A nanobody against Giardia ribosomal protein S12

The starting design is a 115-residue nanobody (VHH) that uses all three CDRs and some framework to sit against Giardia ribosomal protein S12.

Target sequence: MADTTRENFLKETFKRIHNMDGLVTGHRQVFKYLERKRAKICFLASDCEEKQYADIVECLCKEYKVHLCKKFTRRTLGELTGQVRCLADSDKIIKVVPASACVIHNFVGMSSGDVDSFLTKLDEQ

Starting nanobody: QLQLVESGGGLVQAGGSMRLSCAASRNVAIWIMGWHRQAPGKQRELVAKILRSSTDIADSVKGRFTISRDNTKNTVYLQMNSLKVEDTAVYYCAAENLKDDLYYWGQGTQVTVSS

This is the structural model for those sequences.
Amino acid sequence: MADTTRENFLKETFKRIHNMDGLVTGHRQVFKYLERKRAKICFLASDCEEKQYADIVECLCKEYKVHLCKKFTRRTLGELTGQVRCLADSDKIIKVVPASACVIHNFVGMSSGDVDSFLTKLDEQ
Amino acid sequence: QLQLVESGGGLVQAGGSMRLSCAASRNVAIWIMGWHRQAPGKQRELVAKILRSSTDIADSVKGRFTISRDNTKNTVYLQMNSLKVEDTAVYYCAAENLKDDLYYWGQGTQVTVSS
């Protein structure tokens, strides 16, 4: 119950950020934003199977002092980043493409209060 | 504008402890707060940072330093234990706004560790 409410809030917030071009996914884009010091928050899946990739992301976040969140599974990151397929004319998800990592690089379109709420929900378990 | 005022520095014997404080002039809930230090003739280096409850501590001080914050006082603390002569530096509070590309520094506080 609380899990579903938090998840829905996070999904809607990630969608807002993505729609304003503040979210990037994929190995190349994640590396690009980390190396160029454009990342605000980096997300790395807790169950990332690609050990070398995960190690590089962690190293880059440490070197460039980027905040790293490792709280979400690949499936959850796929859902949060919108890599889902739904039934026609429905919000029912029938496929999720897992995501190993993503980067939020700006919060355009969000107020300071919106960002505060987002960080609060991220900090919850 | 955000103002950062460091306090708590001074002279301490090796093996001792010291607590630095950084008071912010406004709410810093969405800010990454951090401590940096600069020893004579060296580049400024990150010591610790905190965003909400998430902390990151530099390897050189891990296990000896901790960072915390009190949002009711808009204050960030650096607890320094088991101090060494090589910890001697000017310690700077820093704040980075997560939403905007704003970054502020305090004026620094001197920490001197004598053997």
């Amino acid at each position: 119950m609380a899990d579903t409410t938090r998840e829905n809030f996070l999904k809607e917030t990630f969608k807002r950020i993505h729609n304003m071009d503040g979210l990037v996914t994929g190995h190349r884009q994640v590396f690009k934003y980390l190396e160029r010091k454009r990342a605000k928050i980096c997300f790395l899946a807790s169950d990332c199977e690609e050990k070398q990739y995960a190690d590089i992301v962690e190293c880059l976040c440490k070197e460039y002092k980027v905040h790293l969140c490792k709280k979400f599974t690949r499936r959850t990151l796929g859902e949060l980043t919108g890599q889902v397929r739904c039934l026609a004319d429905s919000d029912k998800i029938i496929k999720v493409v897992p995501a190993s990592a993503c980067v939020i690089h700006n919060f355009v379109g969000m107020s300071s209060g919106d960002v505060d709420s987002f960080l609060t929900k991220l900090d919850e378990q | 504008q955000l103002q950062l005022v460091e306090s708590g520095g001074g002279l301490v014997q090796a093996g001792g402890s010291m607590r630095l404080s950084c008071a912010a002039s406004r709410n810093v809930a969405i800010w990454i707060m951090g401590w940096h230090r600069q020893a004579p003739g060296k580049q400024r280096e990150l010591v610790a940072k905190i965003l909400r409850s998430s902390t990151d501590i530099a390897d050189s001080v891990k296990g000896r330093f901790t960072i915390s914050r009190d949002n009711t006082k808009n204050t960030v603390y650096l607890q320094m234990n088991s101090l060494k002569v090589e910890d001697t530096a000017v310690y700077y509070c820093a704040a980075e706004n997560l939403k905007d590309d704003l970054y502020y520094w305090g004026q620094g506080t001197q920490v001197t560790v004598s053997s």

All structures and binding outcomes here are computer predictions, not measurements. Residues are numbered sequentially along each chain, without an antibody scheme.

On one side of the site, the target presents a helix carrying S112, V115, D116, L119, T120 and D123. The nanobody lays I30 along it, while its R52 forms a salt bridge with D116 and its S53 hydrogen-bonds to D123. Nanobody L51 lies between target H67 and L119, and L98 and K99 of CDR3 cover the surface from target K40 to V115. The other side is rich in lysine: nanobody D101 pairs with target K40, nanobody D59 with target K62, and nanobody L46 and K49 rest against target K65. All mutations below are in the nanobody, and each variant is compared with the working design, the best one so far.

1. A29W, in CDR1, is predicted to weaken binding greatly. The alanine only grazes target D116 and L119, and with tryptophan the nanobody cannot be placed reliably. A large, rigid ring may be hard to fit beside the helix. The working design is unchanged.

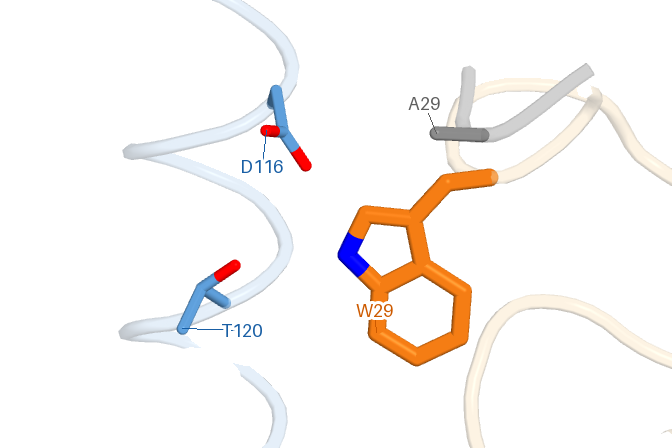
A29W beside target D116 and T120, with the old side chain in gray, the new one in orange and target residues in blue. Dashes in these pictures mark polar contacts in a single prediction; only those that persist from model to model count as bonds in the text.

2. With I57Q, in CDR2, the nanobody is predicted to bind more tightly. Neither side chain keeps a consistent contact with the target, although nanobody K49 gains a hydrogen bond to the backbone of target V66. The benefit is probably indirect, and the contacts do not reveal its cause. Q57 enters the working design.

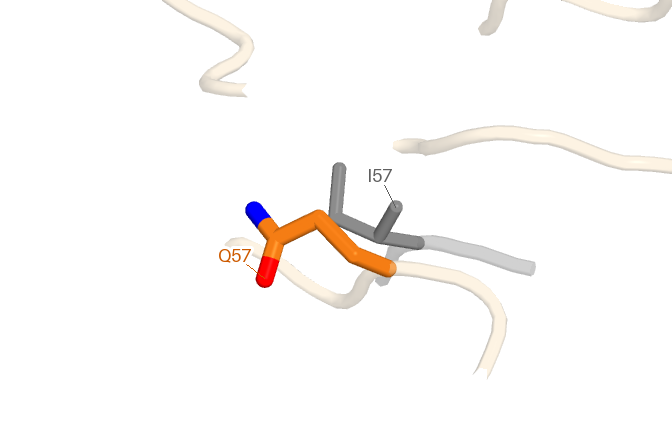
I57Q, with no target residue near enough to be drawn.

3. E96Y, in CDR3, is computed to be strongly unfavorable. The glutamate makes only glancing contact with target K65, yet the variant has no dependable bound pose. So light a contact does not explain so large a loss, and the mutation is not carried forward.

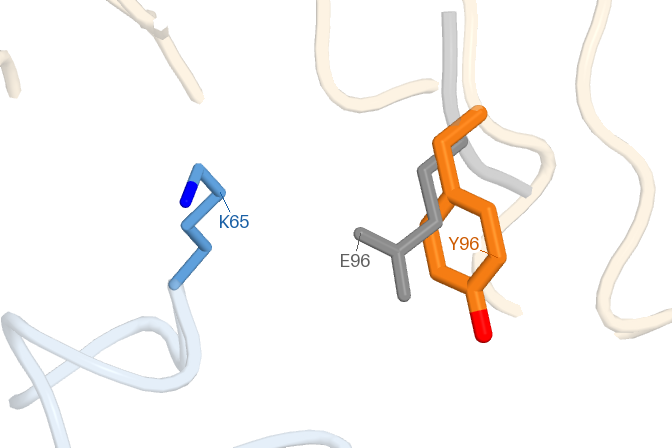
E96Y next to target K65.

4. L98F, also in CDR3, is predicted to weaken binding sharply. Leucine nestles among target K40, I41 and L119, whereas phenylalanine leaves the placement of the nanobody uncertain. Both are hydrophobic, which suggests that this spot selects for size and shape. L98 stays.

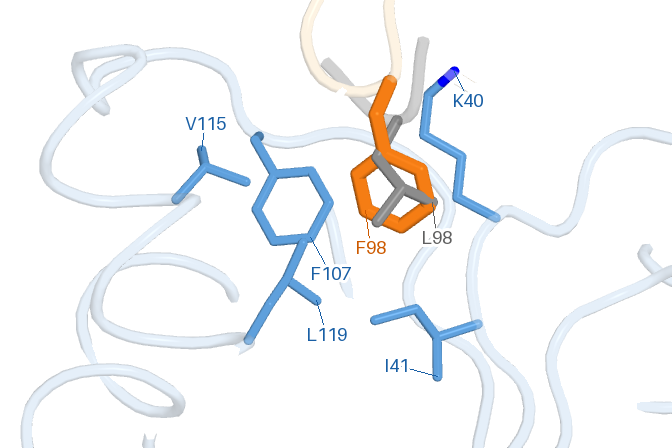
L98F among target K40, I41, F107, V115 and L119.

5. The CDR2 variant R52Y is predicted to bind far more weakly. Arginine forms a salt bridge with target D116, hydrogen-bonds to its backbone and to T120, and lies against L119. With tyrosine, no convincing complex emerges. A neutral ring probably cannot replace a flexible, charged side chain with several hydrogen-bond donors, and R52 is retained.

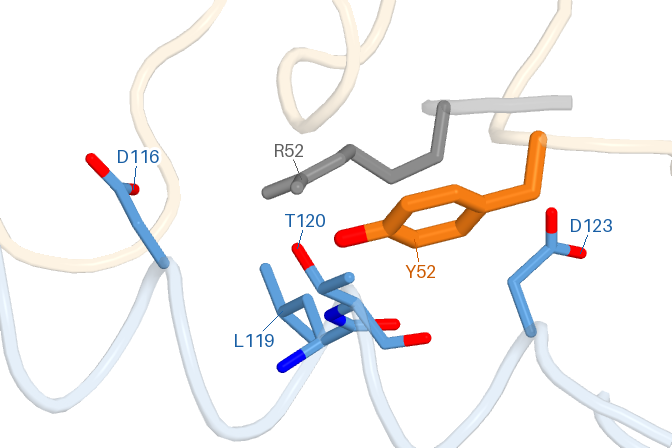
R52Y facing target D116, L119, T120 and D123.

6. A29R is predicted to strengthen binding greatly. Where alanine only brushes the helix, arginine presses against target D116 and forms a salt bridge with it. A second positive charge near this aspartate, alongside nanobody R52, is a plausible source of the gain. The working design now carries R29 and Q57.

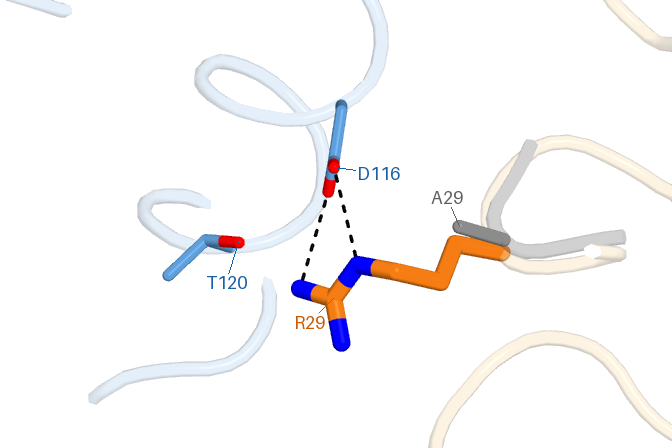
A29R beside target D116 and T120.

7. Together, I30P in CDR1 and K49S and L51K in CDR2 are computed to be highly unfavorable. Beforehand, I30 covers the helix, K49 hydrogen-bonds to the backbone of target K65 and V66, and L51 touches target H67 and L119. Afterward there is no reliable pose. Proline may distort the loop, serine may fall short, and lysine may bury a charge, but these effects cannot be separated. None is kept.

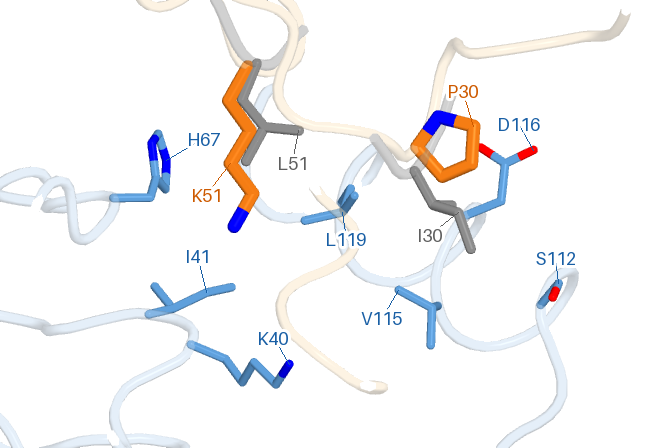
L51K and I30P laid onto the working design's pose, near target H67, V115, D116 and L119.

8. A variant with R29N, S54L and K99I, one in each CDR, is predicted to bind much more weakly. N29 hydrogen-bonds to target D116 in place of the salt bridge, L54 engages target H67 more fully, and I99 trades target S111 for S112 while keeping V115. Other packing appears around target H67 and I41, but nanobody I30 loses target L119, and nanobody D56 and Q57 lose their bonds to target K62. The losses may outweigh the gains, though no single mutation can be blamed. The working design stands.

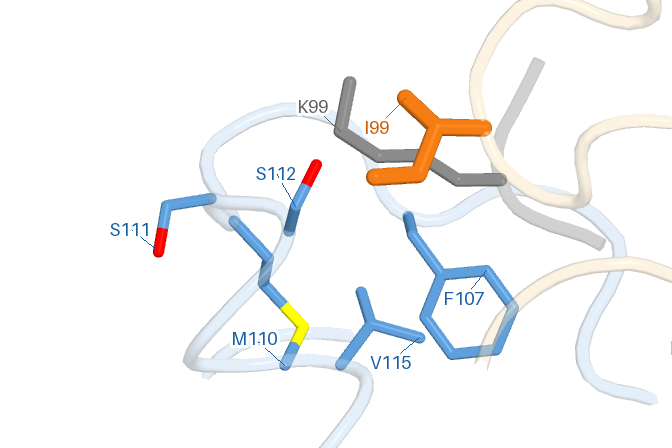
K99I near target F107, M110, S111, S112 and V115.

9. A variant with R29N in CDR1 and E96Y and L102S in CDR3 is predicted to bind more tightly. N29 gives up the salt bridge to target D116, Y96 settles against target K65, and position 102 makes no lasting contact before or after. Nanobody K49 exchanges its bond to the backbone of target K65 for bonds to those of C61 and Y64. Nanobody L46 leaves target K65, and nanobody D56 touches target K62 without its former salt bridge. E96Y alone is computed to be strongly unfavorable in variant 3, so its effect seems to depend on its surroundings, perhaps on the smaller residue at 102. All three mutations join Q57 in the working design.

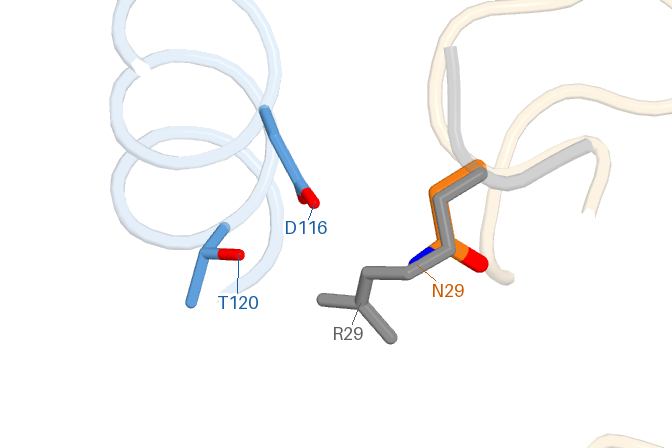
R29N beside target D116 and T120.

10. Combining R52Q, S53Y and Y96W is predicted to weaken binding severely. Q52 still touches target L119 and D123 but makes none of arginine's bonds to D116 and T120. Y53 holds target D123 only through its own backbone, although nanobody S54 adds a hydrogen bond there. W96 meets target K40 instead of K65. The loss of arginine is a likely contributor, in line with variant 5, and the set is dropped.

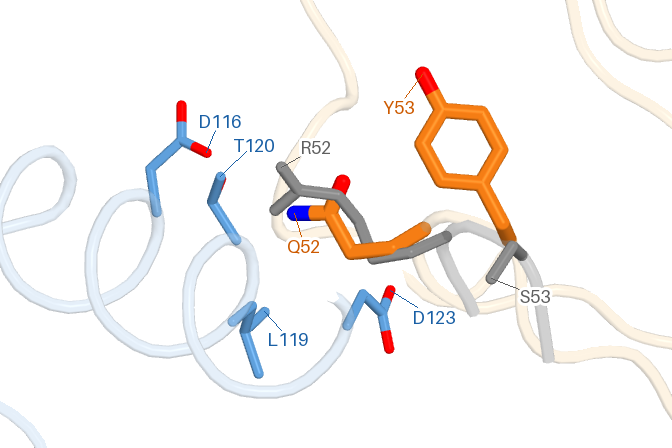
R52Q and S53Y along target D116, L119, T120 and D123.

11. I30T in CDR1, with Q57Y and A58D in CDR2, is computed to be very unfavorable. Isoleucine spans target S112, V115, D116 and L119, while threonine reaches only D116. The backbone of Y57 gains a hydrogen bond to target K62, and D58 loses alanine's faint contact with that lysine. Reduced hydrophobic cover on the helix is a reasonable explanation, though it is not isolated. The working design is unchanged.

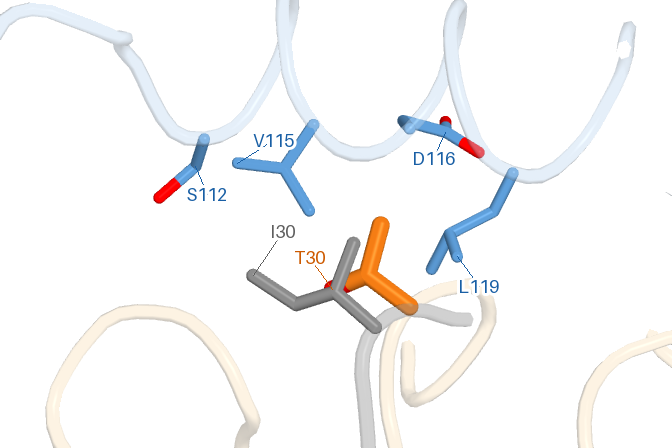
I30T against target S112, V115, D116 and L119.

12. Y103Q, in CDR3, is predicted to leave binding about the same. Tyrosine leans on target K65 and glutamine does not, but nanobody L46 returns to that lysine and nanobody N29 meets target D116. Nanobody K49 swaps the backbones of target C61 and Y64 for that of K65, and nanobody D56 leaves target K62. These arrangements appear roughly interchangeable. Y103 stays.

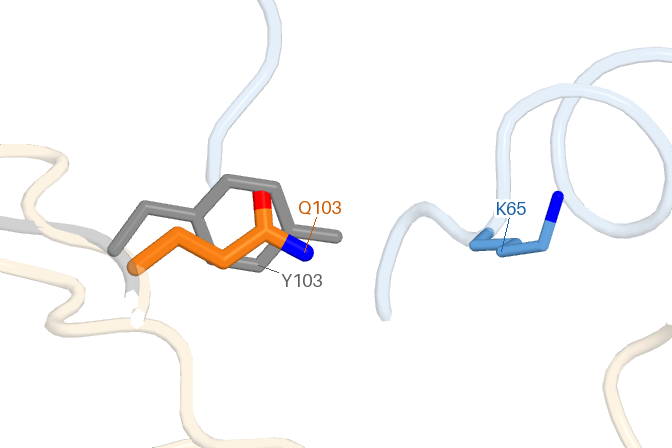
Y103Q next to target K65.

13. With I32M, in CDR1, the nanobody is predicted to bind more weakly. Isoleucine skims target K40, K65 and H67, whereas methionine makes firm contact with H67. Packing on target K65 and a salt bridge to target K62 are gained, but nanobody K49 loses all its hydrogen bonds to the target backbone. The longer side chain may disturb this neighboring network, and it is not adopted.

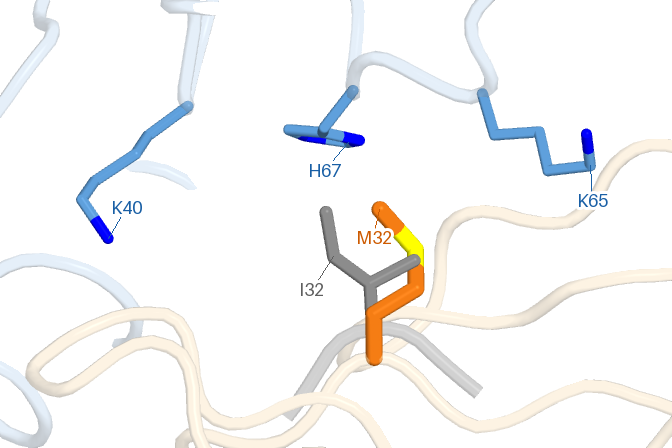
I32M near target K40, K65 and H67.

14. I32E is computed to be unfavorable. Despite the nearby lysines, glutamate forms no salt bridge and only grazes target K65 and H67. The shifts elsewhere resemble those tolerated in variant 12, so the contacts offer no clear cause. Together with I32M, this suggests that a compact, branched side chain fits better here. I32 remains.

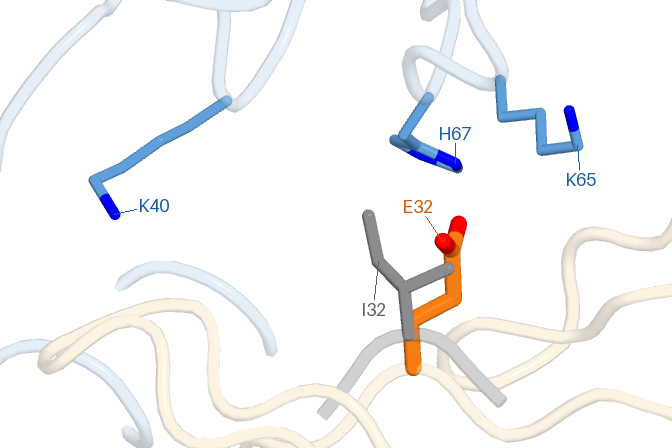
I32E near target K40, K65 and H67.

15. The combination of I30G, R52K and Y96F is predicted to bind far more weakly. G30 replaces broad packing on the helix with a backbone hydrogen bond to target D116. K52 keeps the salt bridge to target D116 and the bond to T120 but misses the D116 backbone, and F96 drifts off target K65. The pose shifts, and nanobody K49 loses its hold on the target backbone. Removing the I30 side chain is the most drastic change chemically, but any of the three may contribute. None is carried forward.

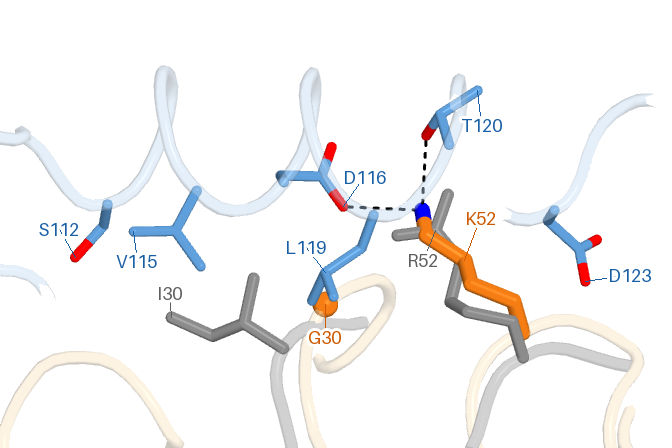
R52K and I30G along target S112, V115, D116, L119, T120 and D123.

16. I32V in CDR1, with L98D and D101Q in CDR3, is predicted to weaken binding greatly. In the working design, I32 makes only light contact, L98 lies against target K40 and L119, and D101 forms a salt bridge with K40. The variant cannot be positioned with confidence. It puts a charge in a hydrophobic spot and removes one from an ion pair, and either could be costly. The set is discarded.

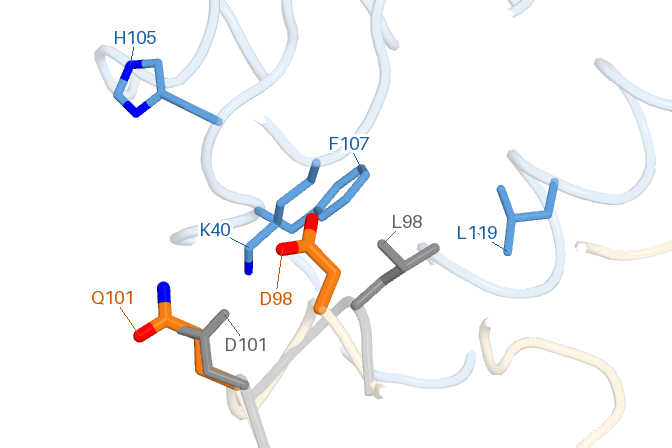
L98D and D101Q laid onto the working design's pose, near target K40, H105, F107 and L119.

17. N29Y is computed to be strongly unfavorable. Both side chains only brush target D116 and L119, and the contacts lost elsewhere are also lost in variant 12, so they explain little. With A29W, the result suggests that aromatic rings suit this position poorly, even though the long, flexible arginine fits. N29 is retained.

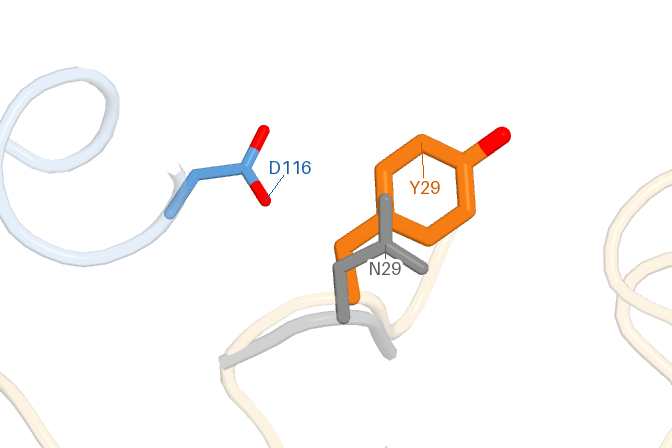
N29Y beside target D116.

18. With S53H in CDR2 and K99D and Y103D in CDR3, the nanobody is predicted to bind much more weakly. H53 loses serine's hydrogen bonds to target D123, and nanobody R52 also slips off that residue. D99 hydrogen-bonds to target S112 but gives up the M110 backbone and V115. New salt bridges join nanobody D103 to target K65 and nanobody D56 to target K62, yet they apparently cannot offset the losses along the helix. The working design stands.

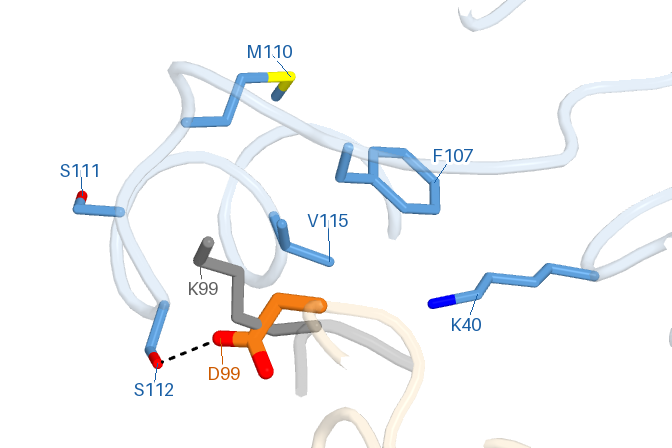
K99D among target K40, F107, M110, S111, S112 and V115.

19. L51Y, in CDR2, is predicted to weaken binding sharply. Leucine fits between target H67 and L119, and tyrosine yields no trustworthy pose. As at nanobody position 98, an aromatic ring is probably too bulky for the space beside target L119. L51 stays.

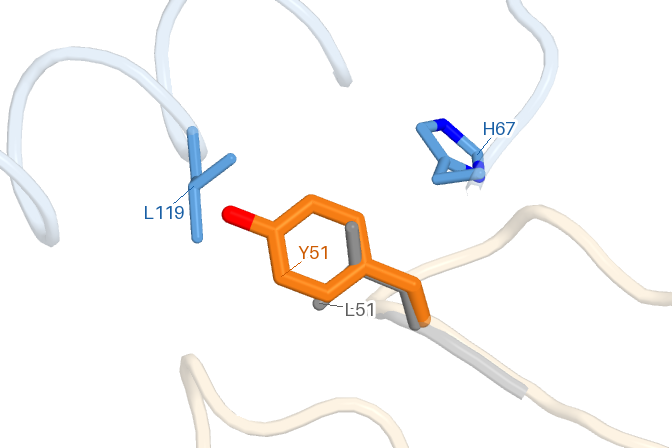
L51Y laid onto the working design's pose, beside target H67 and L119.

The best design overall is variant 9, which differs from the start by A29N, I57Q, E96Y and L102S. It is predicted to bind far more tightly than the starting nanobody, and its interface is modelled with confidence.

Final nanobody: QLQLVESGGGLVQAGGSMRLSCAASRNVNIWIMGWHRQAPGKQRELVAKILRSSTDQADSVKGRFTISRDNTKNTVYLQMNSLKVEDTAVYYCAAYNLKDDSYYWGQGTQVTVSS

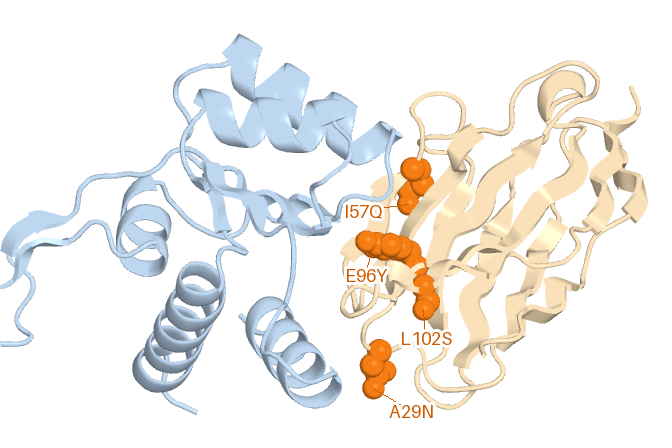
The whole final complex, with the target in pale blue, the nanobody in pale orange and the side chains that differ from the start as orange spheres.

Against this target, the predictions favor aliphatic side chains around L119, supplied by nanobody I30, L51 and L98, with polar partners at the edges. The target's acidic helix suits arginine at nanobody position 52, reaching D116 and T120, and probably a small hydrogen-bonding residue at 53 for D123. Nanobody D101 and D59 pair with target K40 and K62, although the nanobody's own K62 leaves a like charge near the latter. Nanobody K49 and K99 bond to the target backbone, but neither they nor those aspartates are tested alone.

Around that core, the predictions favor glutamine at nanobody position 57, isoleucine at 32, and either arginine at 29 or, better still, N29 together with Y96 and S102. Position 103 accepts tyrosine or glutamine. They disfavor aromatic replacements at 29, 51, 52 and 98, and combinations that shrink I30. An extra contact or salt bridge is not expected to help when it comes at the expense of the hold on the target helix.